# Substitutions in a nanobody against AF_1724

The target is AF_1724, an uncharacterized protein from Archaeoglobus fulgidus.

Target sequence, possibly one domain of the protein: MEEKFRNCILGLAVGDALGMPVEGLSIENIRQLYGEVRDFLPSPYGDLNAGEWTDDTEQMVVLAESILETVYFDPENFAERLKRWFLETNSRRIGPSSTKAISNLMRGVHWTRAGVFSDTCGAAMRVAPIGLVYHFSLNLVERYAEISARVTHTGTAAIGGAVAVAVAIACNVLDFSDEEMLEEVLRRVEAYDNLLAEKIRYANEISDRDVEYAVEKLGNSISSLDVVPMAFYSYFAGKDFEESLIKAVNAGGDADSIAAICGAIKGAKGFAIPERWLEGLKDREFLEELATKLYELHMRIVKLT

The site is mostly helical and mixes charged side chains with exposed hydrophobic ones. The binder is a 119-residue nanobody.

Starting sequence: QVQLQESGGGLVQAGGSLRLSCAASGSIFEIDAMGWYRQAPGKEREFVAAITSGGDTYYADSVKGRFTISRDNAKNTVYLQMNSLKPEDTAVYYCAAMYIEGYRYTEYWGQGTQVTVSS

Here is the predicted structure of the unmutated complex.
Amino acid sequence: MEEKFRNCILGLAVGDALGMPVEGLSIENIRQLYGEVRDFLPSPYGDLNAGEWTDDTEQMVVLAESILETVYFDPENFAERLKRWFLETNSRRIGPSSTKAISNLMRGVHWTRAGVFSDTCGAAMRVAPIGLVYHFSLNLVERYAEISARVTHTGTAAIGGAVAVAVAIACNVLDFSDEEMLEEVLRRVEAYDNLLAEKIRYANEISDRDVEYAVEKLGNSISSLDVVPMAFYSYFAGKDFEESLIKAVNAGGDADSIAAICGAIKGAKGFAIPERWLEGLKDREFLEELATKLYELHMRIVKLT
Amino acid sequence: QVQLQESGGGLVQAGGSLRLSCAASGSIFEIDAMGWYRQAPGKEREFVAAITSGGDTYYADSVKGRFTISRDNAKNTVYLQMNSLKPEDTAVYYCAAMYIEGYRYTEYWGQGTQVTVSS
């Protein structure tokens, strides 16, 4: 169980760092510039070194530290920590919907009203700690994922995307088969956004097709309607962690979020992360300690109930 | 365009106090946060304190309980009251203002003011 927590957190960060250099590029642009991305690269803009991650991992850490402090998810604490993070971070790869929502919070708008009506994937990309810590109750995972999304996003696909990712992680920690996990995800997601549920189902159905076909059918924009289904496609299409992450990164578009989500779900299943990626990962030991703290929190909660 | 002018730096003995001021002038009435950052020689710039337009305050752990940030909205001025100063607080202190318009994020920085704490 603890290894699944570790591989989920590290897998998210590895996916983020792998996708970071090709964010915004098409499959054709990636092919022309790099051939196939298989390893960490420095940012072409000079802002990040190879193995460094972005707001995906940073916001995941914010959520993790919030629940480590409060034990149960407290949206007020999370909103306070998001404001603090925005003020403290040196990284400026922050999604537009998160930026606007944090502006609302800084102006004194209550977290129940600060969220932006948007379907961007910022809520889904950070949600892993909820799926890990609260996996003993899929209903609680769903509820906390929904509330965590609403702090910044009110779009139905954004909320449904956060639920999908958190539930998939929880199911994988519980050793569900892929079929059982998909069934739980779809049943819950269709209550939020039917199109998202249909695209996630289709992502599984086309898992034997190549990445170019998948991007044509599912999309690769920053929308949760594209990112979340593409992450599930990559999860199903790869036989191991490495193959899944290479497929996710080379999808292009919002590649860092597709790969971060795929890495979290694949890591939660217990797939081993290639050591060469762990050796190159920025702040690996910090992320491993974070995962250990989340596991210890889970064990504490289960003992009290 | 926002211009930031810092004042109040100087030399002080350990255990002493200083008050930094940062006056904002120019164009934008919707500054989302103003704050203080510091940089010691050979180190990265680090967060010290901030106040949001909604009135919330945030502090780095290293200064919490010793430093107080406040804002005079009528003057568009932010103050940092620094008490119980330590040699480790020695740095150039920068004022920053953070502004979000729509989905765009902009930072404005002052020139910096030196704070030196002698033992």
């Amino acid at each position: 169980m603890e290894e699944k927590f570790r591989n989920c957190i590290l897998g998210l960060a590895v996916g983020d760092a792998l996708g970071m250099p090709v964010e915004g590029l098409s499959i054709e642009n990636i092919r022309q510039l790099y051939g196939e991305v298989r390893d960490f690269l420095p940012s072409p803009y000079g802002d990040l070194n190879a193995g460094e991650w972005t707001d995906d991992t940073e916001q995941m850490v914010v959520l993790a530290e919030s629940i480590l402090e409060t034990v149960y998810f407290d949206p007020e604490n999370f909103a306070e920590r998001l404001k603090r993070w925005f003020l403290e971070t040196n990284s400026r790869r922050i999604g537009p919907s998160s930026t606007k929502a944090i502006s609302n919070l800084m102006r004194g708008v209550h977290w129940t009203r600060a969220g932006v009506f948007s379907d961007t994937c910022g809520a889904a990309m950070r949600v892993a700690p909820i799926g890990l810590v609260y996996h003993f109750s899929l209903n609680l995972v769903e509820r906390y994922a929904e509330i965590s999304a609403r702090v910044t996003h009110t779009g139905t696909a954004a909320i449904g995307g956060a639920v999908a990712v958190a539930v998939a992680i929880a199911c994988n920690v519980l050793d569900f088969s892929d079929e059982e996990m998909l069934e739980e995800v779809l049943r819950r997601v269709e209550a939020y956004d039917n199109l998202l549920a249909e695209k996630i189902r289709y992502a599984n159905e086309i898992s034997d097709r190549d990445v170019e076909y998948a991007v044509e059918k599912l999309g690769n924009s920053i929308s949760s309607l594209d990112v979340v289904p593409m992450a599930f496609y990559s999860y199903f299409a790869g036989k191991d962690f490495e193959e899944s992450l290479i497929k996710a990164v080379n999808a292009g578009g919002d590649a860092d979020s597709i790969a971060a989500i795929c890495g979290a779900i694949k890591g939660a299943k217990g797939f081993a992360i290639p050591e060469r990626w762990l050796e190159g990962l920025k702040d690996r030991e910090f992320l491993e300690e974070l995962a250990t703290k989340l596991y210890e929190l889970h064990m504490r909660i289960v003992k009290l109930t | 365009q926002v211009q930031l002018q810092e004042s109040g730096g100087g030399l002080v003995q350990a255990g002493g106090s200083l008050r930094l001021s940062c006056a904002a002038s120019g164009s934008i009435f919707e500054i989302d946060a103003m704050g203080w950052y510091r940089q010691a020689p050979g180190k990265e710039r680090e967060f010290v304190a901030a106040i949001t337009s909604g009135g919330d305050t945030y502090y780095a752990d290293s200064v919490k309980g010793r430093f107080t940030i406040s804002r005079d909205n009528a003057k568009n001025t932010v103050y940092l009251q620094m008490n119980s100063l330590k040699p480790e607080d020695t740095a150039v202190y920068y004022c920053a203002a953070m502004y979000i318009e729509g989905y765009r994020y902009t930072e404005y920085w002052g020139q910096g003011t030196q704070v030196t704490v002698s033992s």

Numbering runs sequentially along each chain and follows no antibody scheme. At the start, CDR1 meets target S103 and R107, CDR2 spans target E80 to M106, CDR3 reaches from target F86 to R107, and the framework helps cover target L87. All structures and binding outcomes here are computational predictions, with no experiment behind them.

## G54L/M98V

Binder G54 in CDR2 shares a backbone hydrogen bond with target M106, and binder M98 in CDR3 rests on target L87. Against the starting design, the predicted effect is strongly negative.

L54 lies against target R107 and V98 against target F86. Binder positions 52 and 54 both lose their hydrogen bonds to the M106 backbone, and CDR1 loses polar contacts. Leucine may prevent the close approach that glycine allows, though V98 could share the blame.

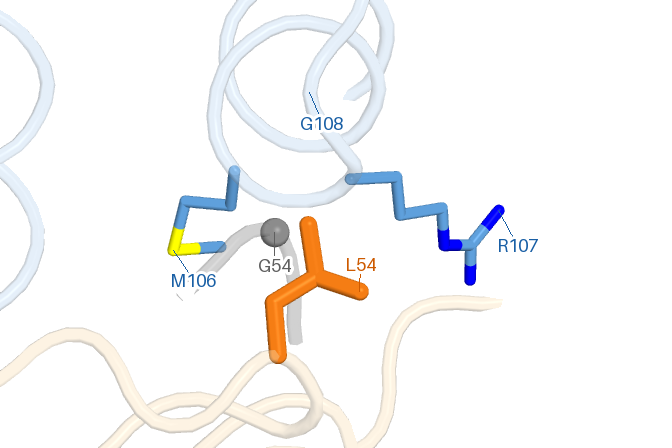
G54L beside target M106, R107 and G108, with the old side chain gray, the new one orange and target residues blue. Here and below, any dashes link polar atoms that lie close in one sampled model; some don't hold up in repeat predictions, and the text doesn't count them.

## I28T/I100T

Binder I28 in CDR1 has no stable contact. I100 in CDR3 touches target F86, T99 and S103, with a backbone hydrogen bond to target R107. The mutant is expected to enhance affinity and becomes the running best.

T28 stays off the target, and T100 keeps only the S103 and R107 contacts. Binder D32 now settles against target S103 and M106. The smaller threonine may let CDR1 sit closer, but neither substitution is tested alone.

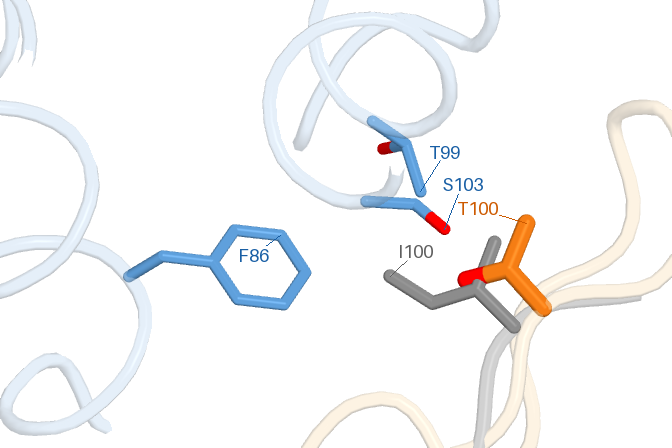
I100T with target F86, T99 and S103.

## S27Y/T28I/I31S

None of these CDR1 residues holds a contact with the target. The predicted effect is neutral, and the running best stands.

S31 grazes target R107. Binder E44 and R45 gain hydrogen bonds to target N90, while binder T100 loses its bond to R107, so gains and losses may cancel.

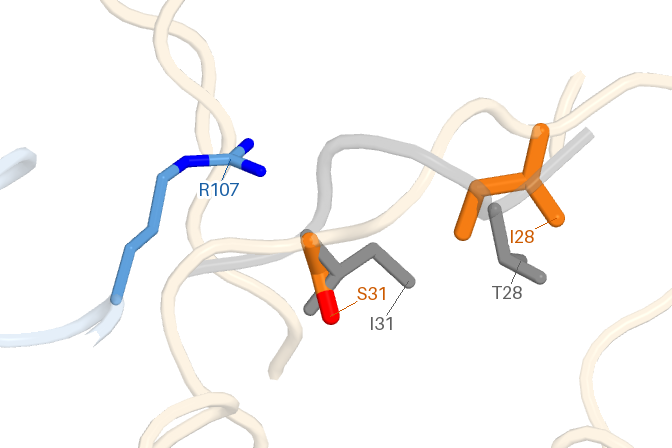
I31S and T28I, shown with target R107.

## F29S/E30D/Y105F

Binder F29 has no lasting contact, E30 makes a backbone hydrogen bond to target R107, and Y105 lies on target F86 and T99. Predicted affinity is about unchanged, so the mutant is set aside.

D30 keeps the bond, and F105 keeps both partners and adds target R92. Elsewhere, contacts with target K83, R84 and L87 drop away. The ring alone appears sufficient for the local packing at binder position 105.

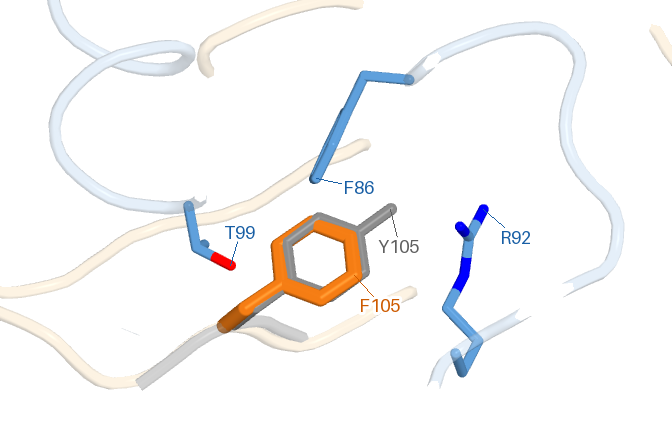
Y105F among target F86, R92 and T99.

## G54M/Y59Q/E107W

Binder G54 and Y59 make backbone hydrogen bonds to target M106 and R84, respectively, and binder E107 forms a salt bridge with target R92. This combination is expected to reduce affinity sharply.

Q59 retains its bond, and W107 trades the salt bridge for contact with target N90. M54 lies against target R107 and G108, and both hydrogen bonds to M106 disappear again. Crowding at position 54 is a plausible cause, as is the lost charge pair.

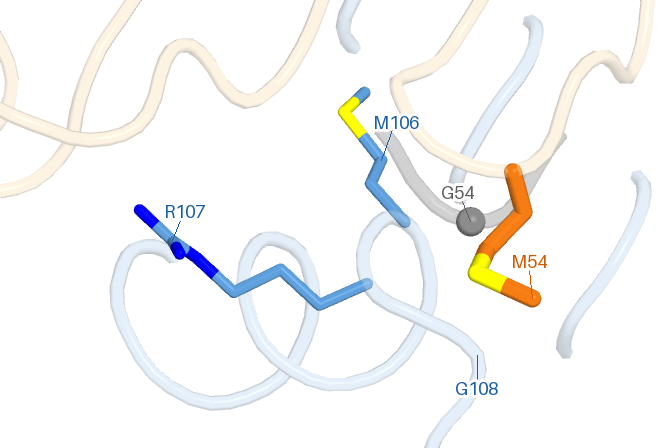
G54M next to target M106, R107 and G108.

## F29S/A96V

Neither binder F29 nor A96, at the base of CDR3, steadily touches the target. The predicted effect is negative.

The new residues also stay clear, and small contact gains elsewhere do not explain the result. A branched valine might disturb the nanobody's own packing.

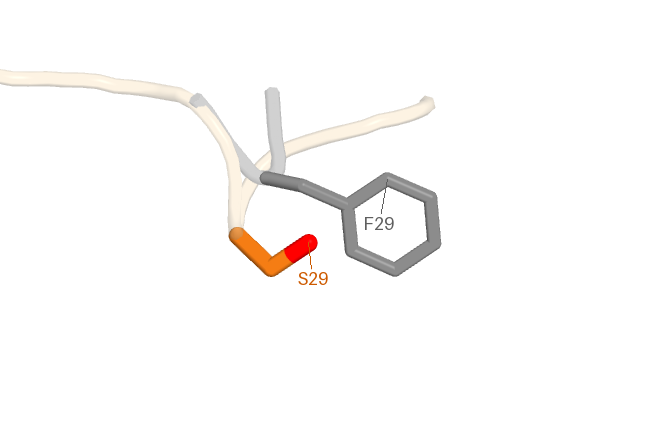
F29S, with no target residue near enough to draw.

## F29S/E30D

Binder F29 is off the interface, and E30 has its backbone hydrogen bond to target R107. The pair is expected to enhance affinity slightly and joins I28T/I100T in the running best.

D30 adds a salt bridge to R107, perhaps because the shorter side chain places its carboxylate better. Binder Y105 gains target R92, while binder M98 leaves target L87. This mutant differs from F29S/E30D/Y105F only at position 105, suggesting a small preference for tyrosine.

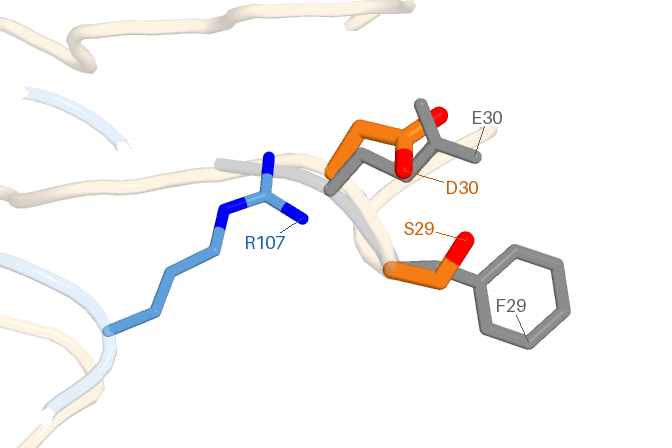
E30D and F29S, shown with target R107.

## S27F/T28I/I31S

Binder S27, T28 and I31 still lack persistent contacts. No appreciable change in affinity is expected, and the substitutions are not kept.

S31 brushes target R107, and binder M98 regains target L87. The loss of salt bridges from binder D30 and D61 to target R107 and R84 may offset that packing.

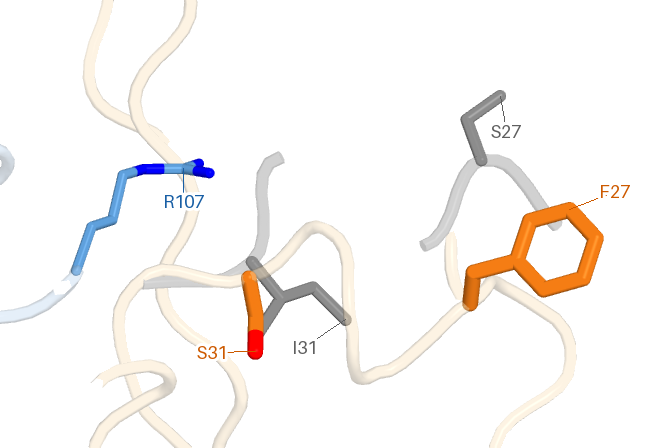
I31S and S27F, shown with target R107.

## S27Y/T28I/I31S/G35A/R104E

None of these binder residues, four in CDR1 and R104 in CDR3, has a stable target contact. The predicted effect is slightly positive, and all five substitutions carry forward, undoing I28T.

Only S31 reaches the target, skimming R107. Binder M98 returns to target L87, but D30 loses its salt bridge and T100 its backbone bond to R107. The contacts do not account for the gain. R104E might suit a site rich in lysine and arginine, though its effect is not isolated.

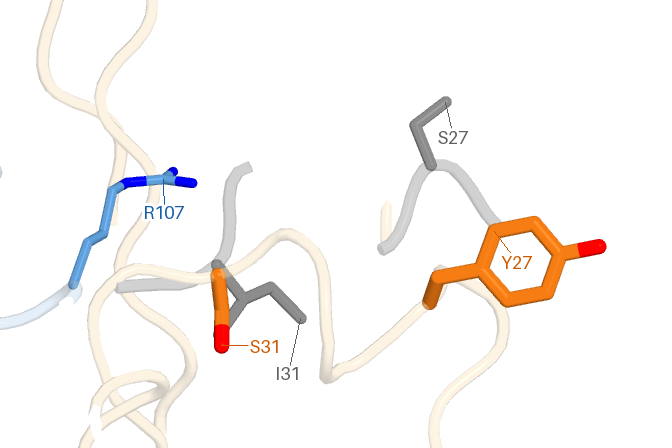
I31S and S27Y, shown with target R107.

## S31M/S53Y/Y103Q

Binder S31 and S53 lightly touch target R107, and S53 also grazes target M106. Binder Y103 rests on target P96 and K100. The predicted effect is neutral, leaving the running best in place.

M31 remains peripheral, Y53 lies against R107, and Q103 loses hold of the target. One aromatic contact may compensate for the other.

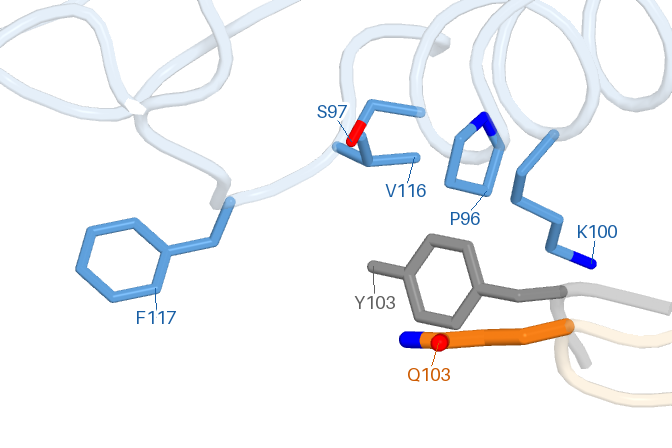
Y103Q with target P96, S97, K100, V116 and F117.

## A35G/E101Q

Binder A35 and E101 make no regular contact with the target. Affinity is expected to stay about level, so neither substitution is retained.

Q101 just reaches target R107, and binder R45 replaces E44 in bonding to target N90. Alanine at position 35 seems dispensable, unless Q101 masks its loss.

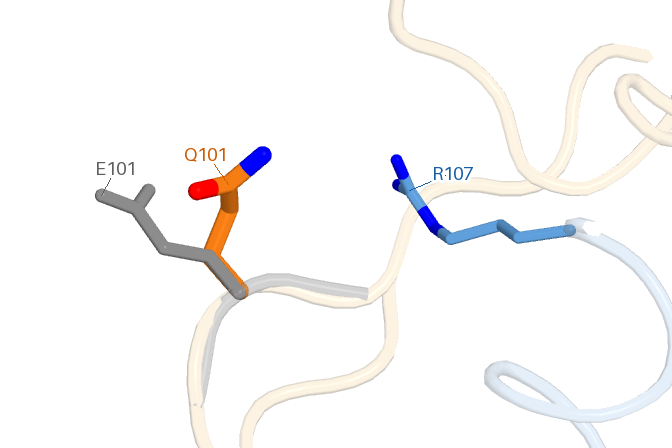
E101Q near target R107.

## M98I/E104T

Binder M98 sits against target L87, while E104 has no steady partner. This mutant is expected to reduce affinity.

I98 only grazes target F86 and L87, and T104 just reaches target T99. Branched isoleucine may lack methionine's flexible reach, although removing the charge at position 104 could also matter.

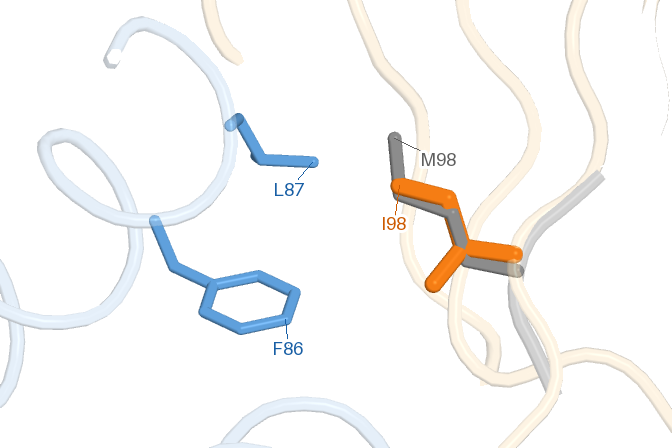
M98I beside target F86 and L87.

## D32N/E104T

Binder D32 hydrogen-bonds to target S103, rests against S103 and M106, and forms a salt bridge with R107. Binder E104 is off the interface. Here the predicted effect is negative.

N32 keeps the S103 and M106 contacts but offers R107 only a hydrogen bond. A charged partner probably suits that arginine better. However, E104T appears in both this mutant and the previous one and could contribute to both declines.

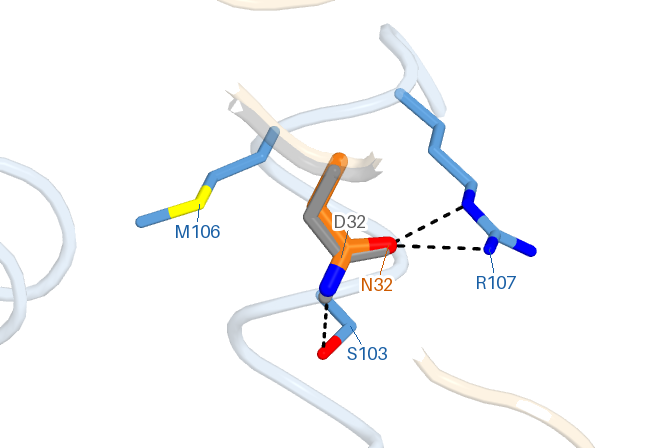
D32N with target S103, M106 and R107.

## G54E/G102W

Binder G54 bonds backbone to backbone with target M106, and binder G102 lightly touches target K100. The substitutions are expected to reduce affinity.

W102 gains no firmer contact. E54 bonds to the backbone of target G108, while both M106 hydrogen bonds vanish, along with the salt bridge from binder D56 to target K83. Leucine, methionine and glutamate at position 54 all accompany the loss of those hydrogen bonds, suggesting that this turn needs glycine's small size or flexibility, though none is tested alone.

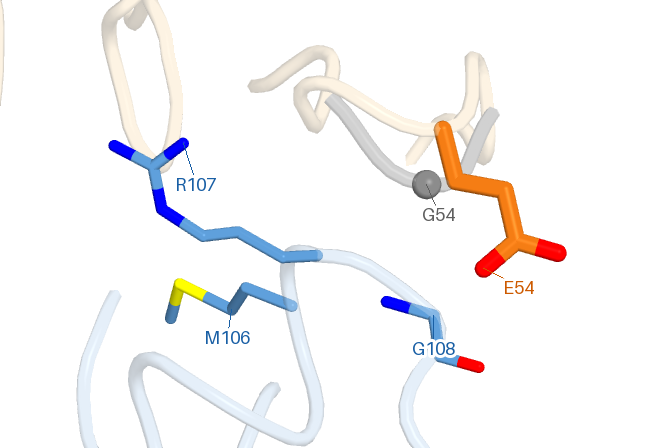
G54E beside target M106, R107 and G108.

## The resulting design

The overall best carries S27Y/F29S/E30D/I31S/G35A/I100T/R104E. Together these are expected to enhance affinity greatly over the start, and the interface is modelled with confidence.

Final sequence: QVQLQESGGGLVQAGGSLRLSCAASGYISDSDAMAWYRQAPGKEREFVAAITSGGDTYYADSVKGRFTISRDNAKNTVYLQMNSLKPEDTAVYYCAAMYTEGYEYTEYWGQGTQVTVSS

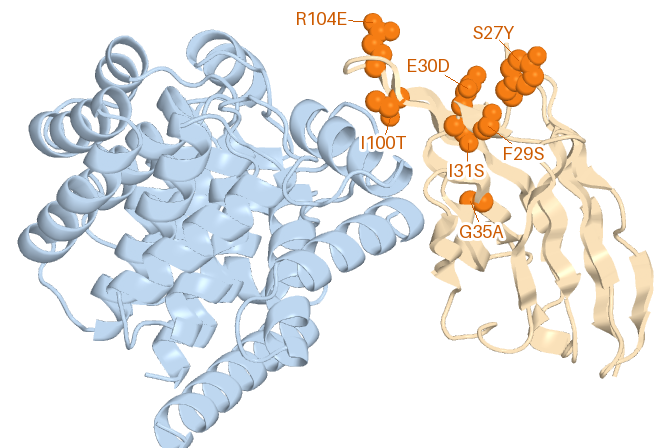
The final complex, with the target pale blue, the binder pale orange and side chains that differ from the start as orange spheres.

## What the predictions favor

Around target S103, M106 and R107, the predictions favor small and acidic binder residues: aspartate at 30 and 32, threonine at 100, and T52 and G54 hydrogen-bonded to the M106 backbone.

Around target F86 and L87, they favor hydrophobic cover from binder F47, A50, Y58, M98 and Y105. Binder D56 and D61 pair with target K83 and R84, and binder Y37 bonds to the L87 backbone. Of these, only positions 98 and 105 are varied, so the others are supported by modelled contacts alone.

The main thing to avoid is a large side chain at binder position 54. Branched residues at 96 or 98 and loss of negative charge at 32 or 104 also accompany lower predicted affinity, always alongside another substitution. Binder positions 27, 28, 31, 53, 101 and 103 appear more tolerant.